# Refining an antibody against an excinuclease ABC-like protein

The starting design is an antibody Fv that sits across strands, helices and loops of its target, an excinuclease ABC-like protein. All structures here are modeled, so every effect on binding is a prediction.

Target: MYFTYIIRCKDDSLYTGYTSNIVRRMNEHKLGINSKYTRAKGFEKLEVYFVTNTKSNAMKLEYYIKKLTRNKKLSIIKNPSILINLIDNKEDYIIGKEIEQLT

Starting design: VH: QVQLVQSGAEVKKPGASVKVSCKASGYTFTQGTMNWVRQATGQGLEWMGWMALGSNVKGYAQKFQGRVTMTRNTSISTAYMELSSLRSEDTAVYYCARGESSDEYYVGGGLEVWGQGTTVTVSS VL: QSVLTQPPSVSAAPGQKVTISCSGSSSDFAWLRMYWYQQLPGTAPKLLIYSSNKRPSGIPDRFSGSKSGTSATLGITGLQTGDEADYYCGTRDLSINYAVVFGGGTKLTVL

Modelled complex:
């Protein structure tokens, strides 16, 4: 199982990635481990994530999100179903809703 | 009112397969996920797997990988769980349970609605 | 492979308060929402608490949930004989196919 995600950094920048283990990856971002981007920018929170069964699907969605404008990414963060309804193979994805934000 | 109605009790021999049905009503079937949970007499709850009802995304518990198949027929609002190569240890009540769904495309949350259970007895 | 540990049993008299604990074996538990289920004798489980501390419609406010770090607690006040049931905590293990993980259950006896 694979995950495509958007995180917010402490400088208010948005970072998109994919992983096979979303909780481990969020811990890595929080600690500034294995990511030059979040080491430099600081991890603030996980904004949204998507679940799929294959690495190929996770990578395709990451590529799609990375090409979007900041305003479109912010719209997806507010309502993640916007992304699902924009893509051709929406049947390959579901929105994750299990991760609590750490305080 | 969302309701899940399961197929009736089954008695099987070791090595056989069983297919339990779960018919949903009172809500849009393709919203959210269906989970399958079993419980042996006097034991706790054991999760078997889930599937999205509106997408192709699903996951099985490692213990049942290779023996369980979860499917759906959206035209009749019915989910299915098939367990093959049955053993006496598979004797249990099998539940379907719908995940939380206020939104059509989400996975997560608790098991909000449960079926009545299907007793499967595997006797040697 | 997340494990949720519950006491096997608790008891209290009618009208009293009881708490049921649930402890996660993994630091990942701190990231994850917690759920509680009630199973009355001979019935299917019923969702009692979701998102760690929220009640579904129809669940009285004498049932409460809380979570701190890797531990969660179900509180029941004003105990009634009808509360005698098995209680399960649950979460998800996102590292293993988005699995639902249940605690071993706690039998509540109302004496």
């Amino acid at each position: 199982m694979y995950f495509t995600y958007i995180i917010r950094c402490k400088d208010d920048s948005l970072y998109t990635g994919y992983t096979s283990n979303i909780v481990r990856r969020m811990n890595e971002h929080k600690l500034g481990i294995n990511s030059k981007y979040t080491r430099a920018k600081g991890f603030e929170k996980l904004e949204v994530y998507f679940v799929t069964n294959t690495k190929s699907n996770a990578m395709k969605l990451e590529y799609y999100i990375k090409k979007l404008t900041r305003n479109k990414k912010l719209s997806i963060i507010k309502n993640p179903s916007i992304l699902i309804n924009l893509i051709d193979n929406k049947e390959d994805y579901i929105i994750g809703k299990e991760i609590e934000q750490l305080t | 009112q969302v309701q899940l109605v399961q197929s009736g009790a089954e008695v099987k021999k070791p090595g056989a397969s069983v297919k339990v049905s779960c018919k949903a009503s009172g809500y849009t079937f393709t919203q959210g996920t269906m989970n399958w949970v079993r419980q042996a007499t006097g034991q706790g709850l054991e999760w078997m797997g889930w599937m999205a009802l509106g997408s192709n995304v699903k996951g099985y518990a490692q213990k049942f990988q290779g023996r369980v198949t979860m499917t759906r027929n959206t035209s009749i609002s019915t989910a299915y769980m098939e367990l093959s190569s049955l053993r006496s240890e598979d004797t249990a009540v099998y539940y379907c349970a719908r995940g939380e769904s206020s939104d059509e495309y989400y996975v997560g949350g608790g098991l909000e609605v449960w079926g009545q259970g299907t007793t499967v007895t595997v006797s040697s | 492979q997340s494990v949720l540990t519950q006491p096997p049993s608790v008891s209290a008299a009618p009208g009293q308060k009881v708490t049921i604990s649930c402890s996660g074996s993994s630091s990942d538990f701190a990231w994850l929402r917690m759920y509680w289920y009630q199973q009355l004798p001979g019935t299917a489980p019923k969702l009692l608490i979701y998102s760690s501390n929220k009640r579904p419609s129809g669940i009285p406010d004498r049932f409460s949930g809380s979570k701190s770090g890797t531990s969660a607690t179900l509180g029941i006040t004003g105990l009634q004989t009808g509360d005698e049931a098995d209680y399960y905590c649950g979460t998800r293990d996102l590292s293993i196919n988005y699995a639902v993980v249940f605690g071993g259950g706690t039998k509540l006896t109302v004496l």

Numbering runs sequentially along each chain. Heavy-chain CDR-H3 pairs its backbone with target Ile95 and Lys97, while CDR-H2 lies against target Glu91 to Ile94. The light chain surrounds target Glu98 and Glu100 and sets its own Trp31 and Tyr98 on largely hydrophobic patches. Each step starts from the best design so far, the parent.

## 1. Heavy-chain S55D and Y106F

Heavy-chain Ser55 rests against target Glu91, and heavy-chain Tyr106 against target Ile95 and Lys97. The binder bearing S55D and Y106F is predicted to stick far worse than the parent. No reliable pose emerges. Aspartate may repel Glu91, but its effect cannot be separated from the loss of the tyrosine hydroxyl.

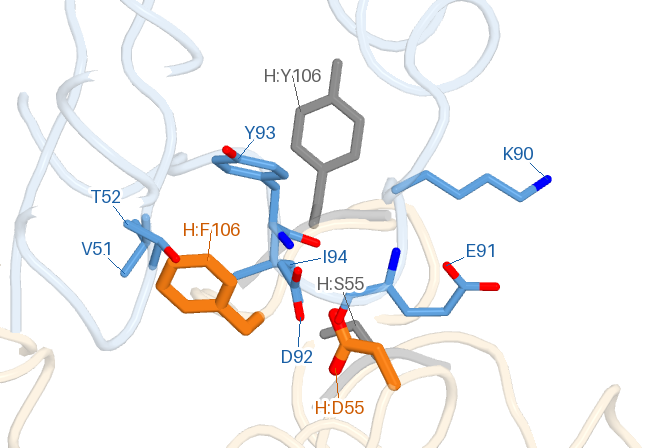
Heavy-chain S55D and Y106F overlaid on the parent's pose near target Glu91 and Ile94, with old side chains gray, new ones orange and target residues blue. In every panel, a dashed line is a polar contact in that particular model; the description keeps to bonds found in a majority of the models.

## 2. Heavy-chain Y105I and light-chain Y98F

Heavy-chain Tyr105 touches target Ser81, Ile84, Asn85 and Ile95. Light-chain Tyr98 nestles among target Met1, Phe3, Tyr49, Val51 and Glu98, hydrogen-bonding to Tyr49 and the Lys97 backbone. These mutations probably leave the binder holding far less tightly, according to the prediction. Its placement becomes uncertain. Both remove hydrogen-bonding hydroxyls, so either could be responsible.

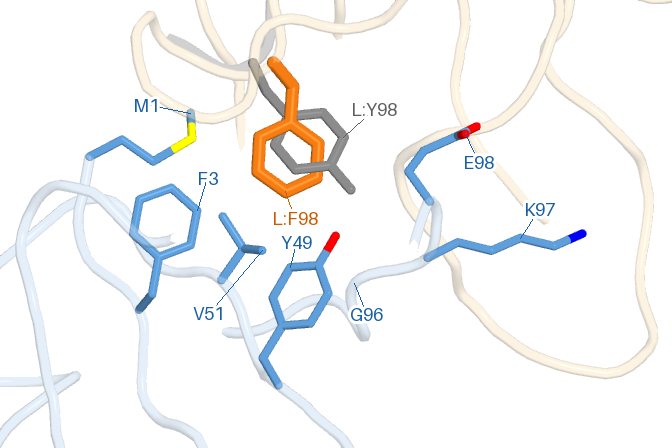
Light-chain Y98F with target Phe3, Tyr49 and Lys97.

## 3. Heavy-chain Y105W

Heavy-chain Tyr105, which hydrogen-bonds to target Asn85, now changes alone. Predicted affinity goes up, and this variant becomes the parent. Tryptophan gives up that bond but touches target Ile84, Lys90 and Ile95 and keeps the backbone bond to Ile95. Heavy-chain Ser55 also gains a hydrogen bond to the target Tyr93 backbone. The broader ring may seat the loops better in this setting.

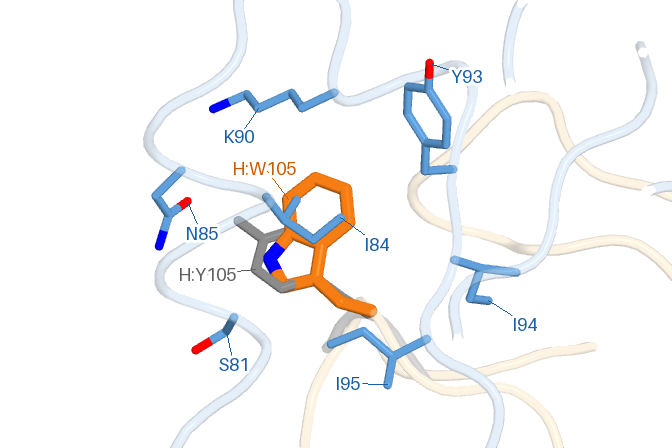
Heavy-chain Y105W with target Ile84, Asn85, Lys90 and Ile95.

## 4. Heavy-chain M34V, N56R and E100T, and light-chain M34F

Of these residues, only heavy-chain Asn56 steadily touches the target, through packing and a backbone bond at Glu91. As for the combination, the modeled binder ends up binding better, and all four mutations carry forward.

Arg56 keeps those contacts and adds salt bridges to target Glu91 and Asp92, while heavy-chain Trp50 and Val57 extend their packing. Matching this acidic patch with a positive charge is a plausible explanation, though no variant isolates it.

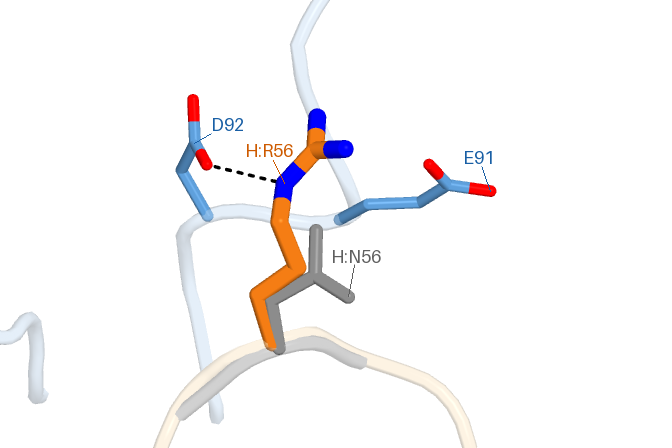
Heavy-chain N56R with target Glu91 and Asp92.

## 5. Heavy-chain T33N

Heavy-chain Thr33 only grazes target Ile94. With T33N, predicted binding stays about level, and the parent is kept. Asparagine makes no lasting contact, suggesting that neither side chain contributes much.

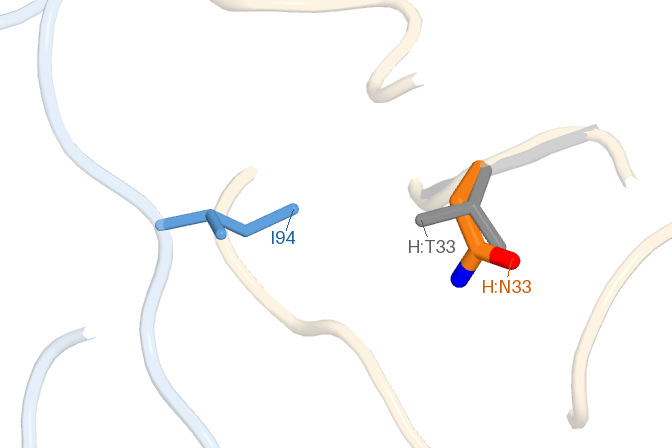
Heavy-chain T33N with target Ile94.

## 6. Heavy-chain Y106L and G108P, and light-chain R33M and Y98N

Heavy-chain Tyr106 lies on target Ile95 and Lys97, and heavy-chain Gly108 skims Lys97 and Glu98. Light-chain Arg33 and Tyr98 both hydrogen-bond to the target Lys97 backbone. The binder bearing these mutations is expected to stick far worse than the parent.

Both bonds vanish, and Asn98 reaches only target Met1. CDR-H3 also loses hydrogen bonds to target Ile95 and Glu98. Proline may distort that loop while the smaller Asn98 leaves a hydrophobic patch uncovered.

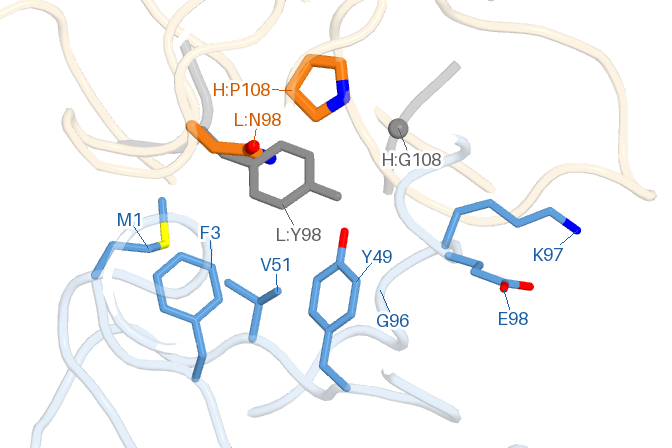
Light-chain Y98N and heavy-chain G108P with target Met1, Tyr49, Lys97 and Glu98.

## 7. Heavy-chain Y106W and light-chain Y98N

Both tyrosines contact target Lys97, and the light-chain one also covers the patch around target Phe3 and Tyr49. The pair of mutations is predicted to leave the binder holding less tightly. Trp106 retains its predecessor's contacts, but Asn98 again touches only target Met1. The pose shifts, and heavy-chain Trp105 loses its backbone bond to target Ile95. The missing light-chain ring is the likelier cause, although Y98N is not tested alone.

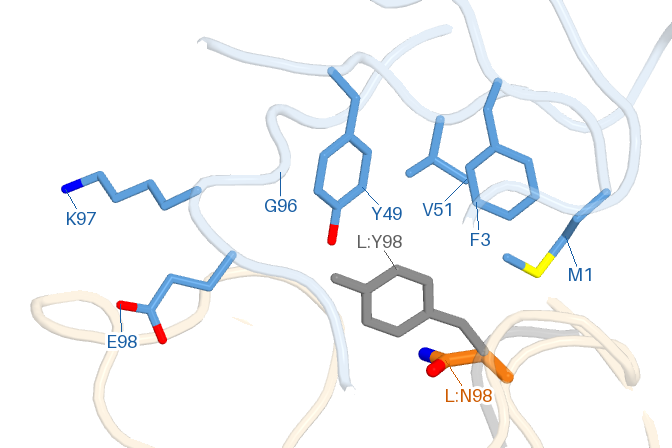
Light-chain Y98N with target Met1, Phe3, Tyr49 and Val51.

## 8. Heavy-chain G108R and light-chain W31Y

Heavy-chain Gly108 brushes target Lys97 and Glu98, whereas light-chain Trp31 spreads over target Val23, Met26, Asn27, Lys30, Phe43, Ile99 and Leu102. Computed affinity goes down.

Tyr31 hydrogen-bonds to Asn27 but packs against only Val23 and Leu102. Arg108 hardly reaches target Glu98, which loses its salt bridge with light-chain Arg92. Reduced hydrophobic coverage and a disturbed charge network could both contribute.

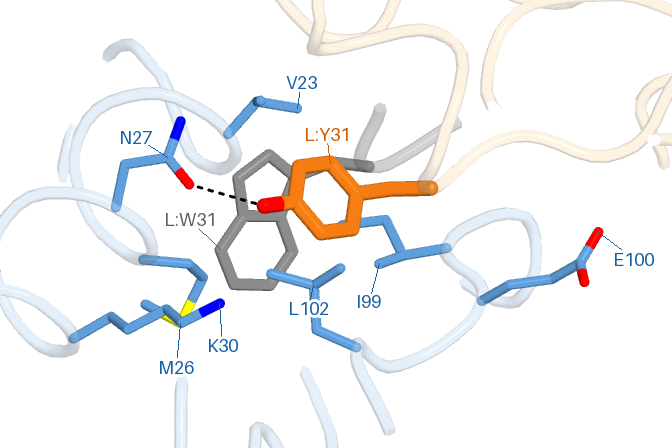
Light-chain W31Y with target Val23, Met26, Asn27 and Leu102.

## 9. Heavy-chain V57T

Heavy-chain Val57 fits among target Val51, Thr52, Asp92, Tyr93 and Ile94. As for V57T, the modeled binder ends up binding worse. Threonine gains a hydrogen bond to the Asp92 backbone but packs against only Thr52 and Ile94. Since the two side chains have nearly the same shape, this site seems to prefer a methyl group to a hydroxyl, which is costly to remove from water.

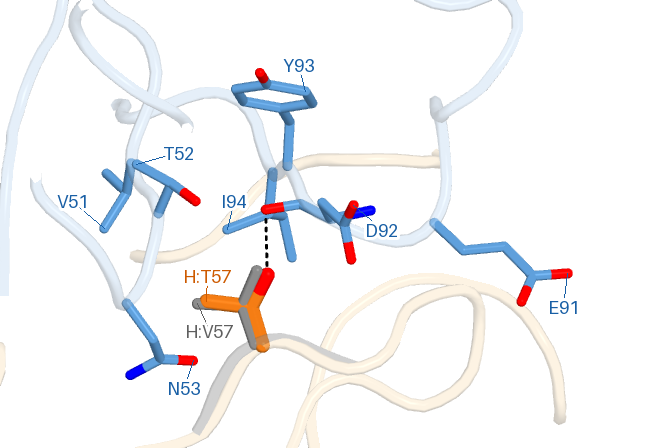
Heavy-chain V57T with target Val51, Thr52, Asp92 and Ile94.

## 10. Heavy-chain S55Y, V57L and G59P, and light-chain W31F

Heavy-chain Ser55 bonds to the target Tyr93 backbone, with its neighbors Val57 against target Ile94 and Gly59 just reaching target Met1. Light-chain Trp31 covers the patch around target Met26. With these mutations, predicted binding falls sharply.

Tyr55 lacks the serine's bond, Leu57 touches only target Thr52 and Asn53, and Pro59 rests on Met1. Phe31 loses target Met26, Lys30, Phe43 and Ile99. A crowded CDR-H2 and a smaller light-chain ring may share the blame.

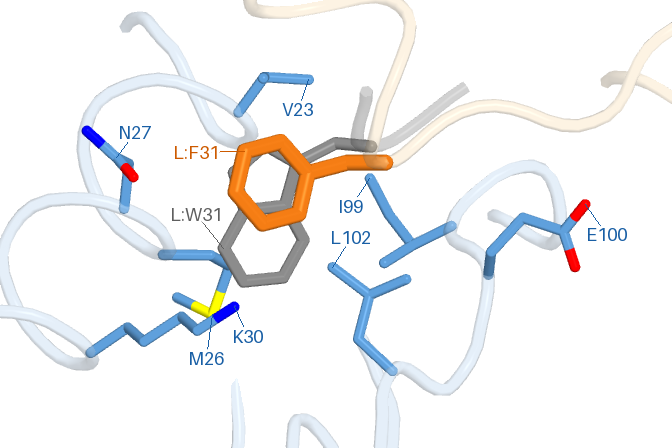
Light-chain W31F with target Val23, Met26, Lys30 and Ile99.

## 11. Heavy-chain W105Y

This mutation reverses step 3, replacing a tryptophan that now touches target Ile84 and Ile95. The binder bearing W105Y is predicted to stick about as well as the parent, so Trp105 stays. Tyrosine keeps the backbone bond to Ile95 and recovers its hydrogen bond to target Asn85. Tryptophan's earlier advantage apparently depends on the surrounding sequence.

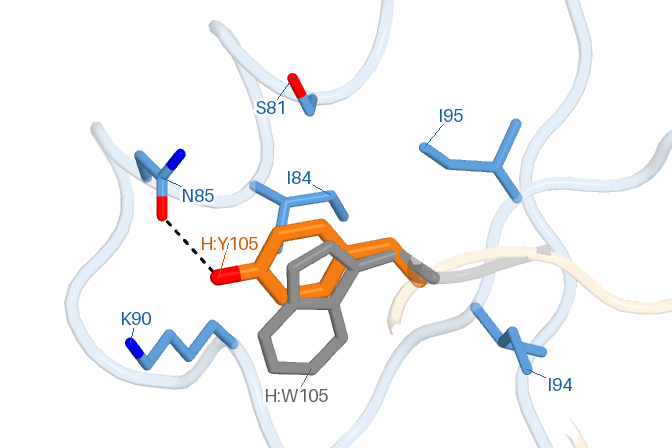
Heavy-chain W105Y with target Ser81, Ile84, Asn85 and Ile95.

## 12. Light-chain N97Y

Light-chain Asn97 makes only glancing contact with target Met1. N97Y is expected to leave the binder holding less tightly. Tyrosine engages Met1 no better, while heavy-chain Trp50 and Val57 lose target Ile94 and Val51, respectively. The local contacts do not explain the drop, which may be indirect.

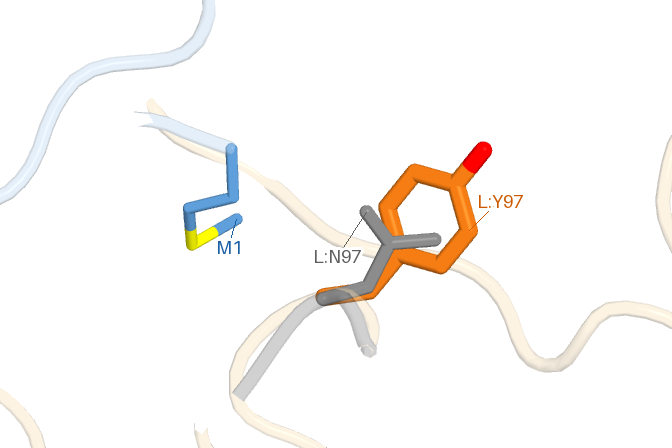
Light-chain N97Y with target Met1.

## 13. Heavy-chain V57H and W105M

Heavy-chain Val57 sits between target Val51 and Ile94, and heavy-chain Trp105 leans on target Ile84 and Ile95. Computed affinity drops steeply. Without a trustworthy pose, the new contacts are unknown. Histidine may be too bulky and polar for the valine's niche, and flexible methionine may be a poor substitute for a ring.

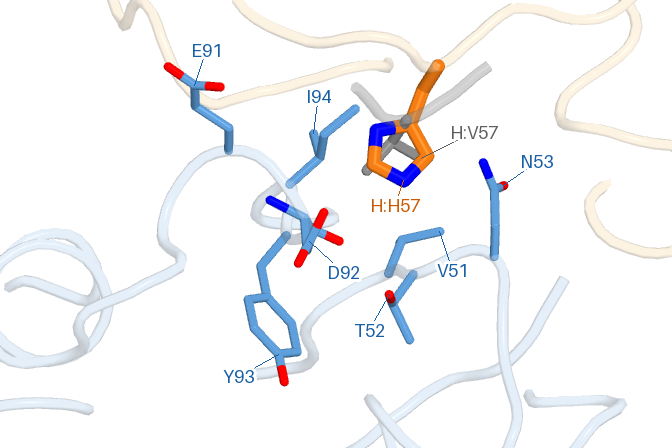
Heavy-chain V57H with target Val51, Thr52, Tyr93 and Ile94.

## 14. Heavy-chain G54N and light-chain I96E

Heavy-chain Gly54 lightly touches target Glu91, and light-chain Ile96 has no persistent target contact. As for this pair, the modeled binder ends up binding better and becomes the parent. Neither new residue engages the target any further, and heavy-chain Val57 loses target Val51, so the contacts leave the gain unexplained.

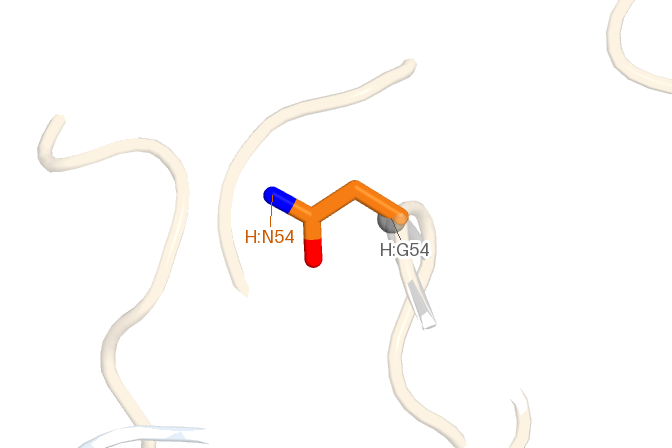
Heavy-chain G54N, with no target residue near enough to draw.

## 15. Heavy-chain K58Q and S101D, and light-chain D28F and Y98K

Heavy-chain Lys58 bonds through its backbone to target Asn53, while heavy-chain Ser101 makes no steady contact. Light-chain Asp28 touches target Val23, and light-chain Tyr98 fills the patch around target Tyr49. With these mutations, predicted binding falls a long way, and the parent stays.

Gln58 keeps the backbone bond, Asp101 grazes target Lys97, and Phe28 adds target Arg24 and Asn27. However, Lys98 holds none of the tyrosine's contacts, and target Glu98 loses its salt bridge. The lost aromatic anchor plausibly outweighs the added packing.

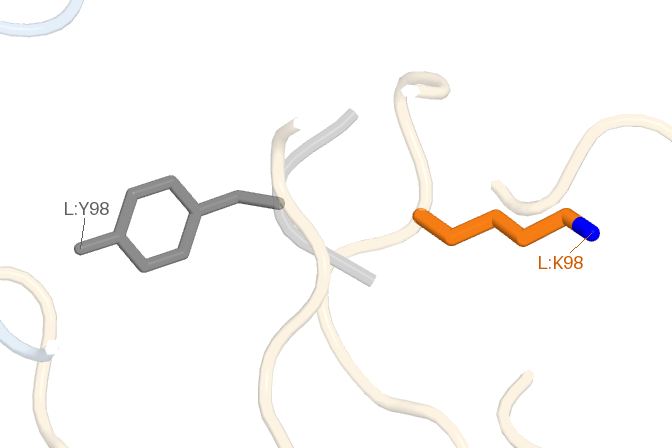
Light-chain Y98K, with the parent overlaid on the new pose and no target residue near enough to draw.

## The resulting design and what the target wants

The best design comes from step 14 and is predicted to bind far better than the start, with a confidently modeled interface. It carries heavy-chain M34V, G54N, N56R, E100T and Y105W, plus light-chain M34F and I96E.

Final design: VH: QVQLVQSGAEVKKPGASVKVSCKASGYTFTQGTVNWVRQATGQGLEWMGWMALNSRVKGYAQKFQGRVTMTRNTSISTAYMELSSLRSEDTAVYYCARGTSSDEWYVGGGLEVWGQGTTVTVSS VL: QSVLTQPPSVSAAPGQKVTISCSGSSSDFAWLRFYWYQQLPGTAPKLLIYSSNKRPSGIPDRFSGSKSGTSATLGITGLQTGDEADYYCGTRDLSENYAVVFGGGTKLTVL

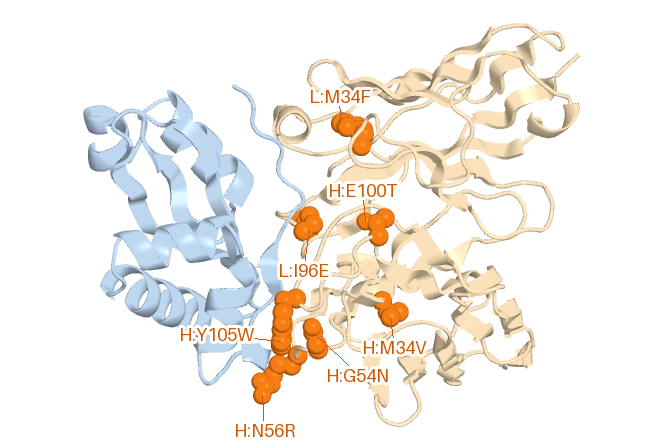
The final complex, with the target pale blue, the binder pale orange and side chains that differ from the start as orange spheres.

The predictions favor two aromatic anchors on the light chain: Trp31 for its broad coverage, and Tyr98 for both packing and hydrogen bonding. Every variant replacing either fares worse, though always alongside other mutations.

On the heavy chain, they favor small, nonpolar Val57, either tryptophan or tyrosine at 105, and a CDR-H3 backbone that stays paired with target Ile95 and Lys97. Positive side chains appear to suit the target's acidic residues where they can reach them: heavy-chain Arg56 meets Glu91 and Asp92, light-chain Arg92 meets Glu98, and light-chain Lys67 meets Glu100.

The predictions argue against polar residues at heavy-chain 57 and tyrosine at light-chain 97. On the weaker evidence of combined mutations, they also discourage smaller anchors, extra bulk at heavy-chain 57, an acid beside target Glu91, and prolines in the contacting heavy-chain loops.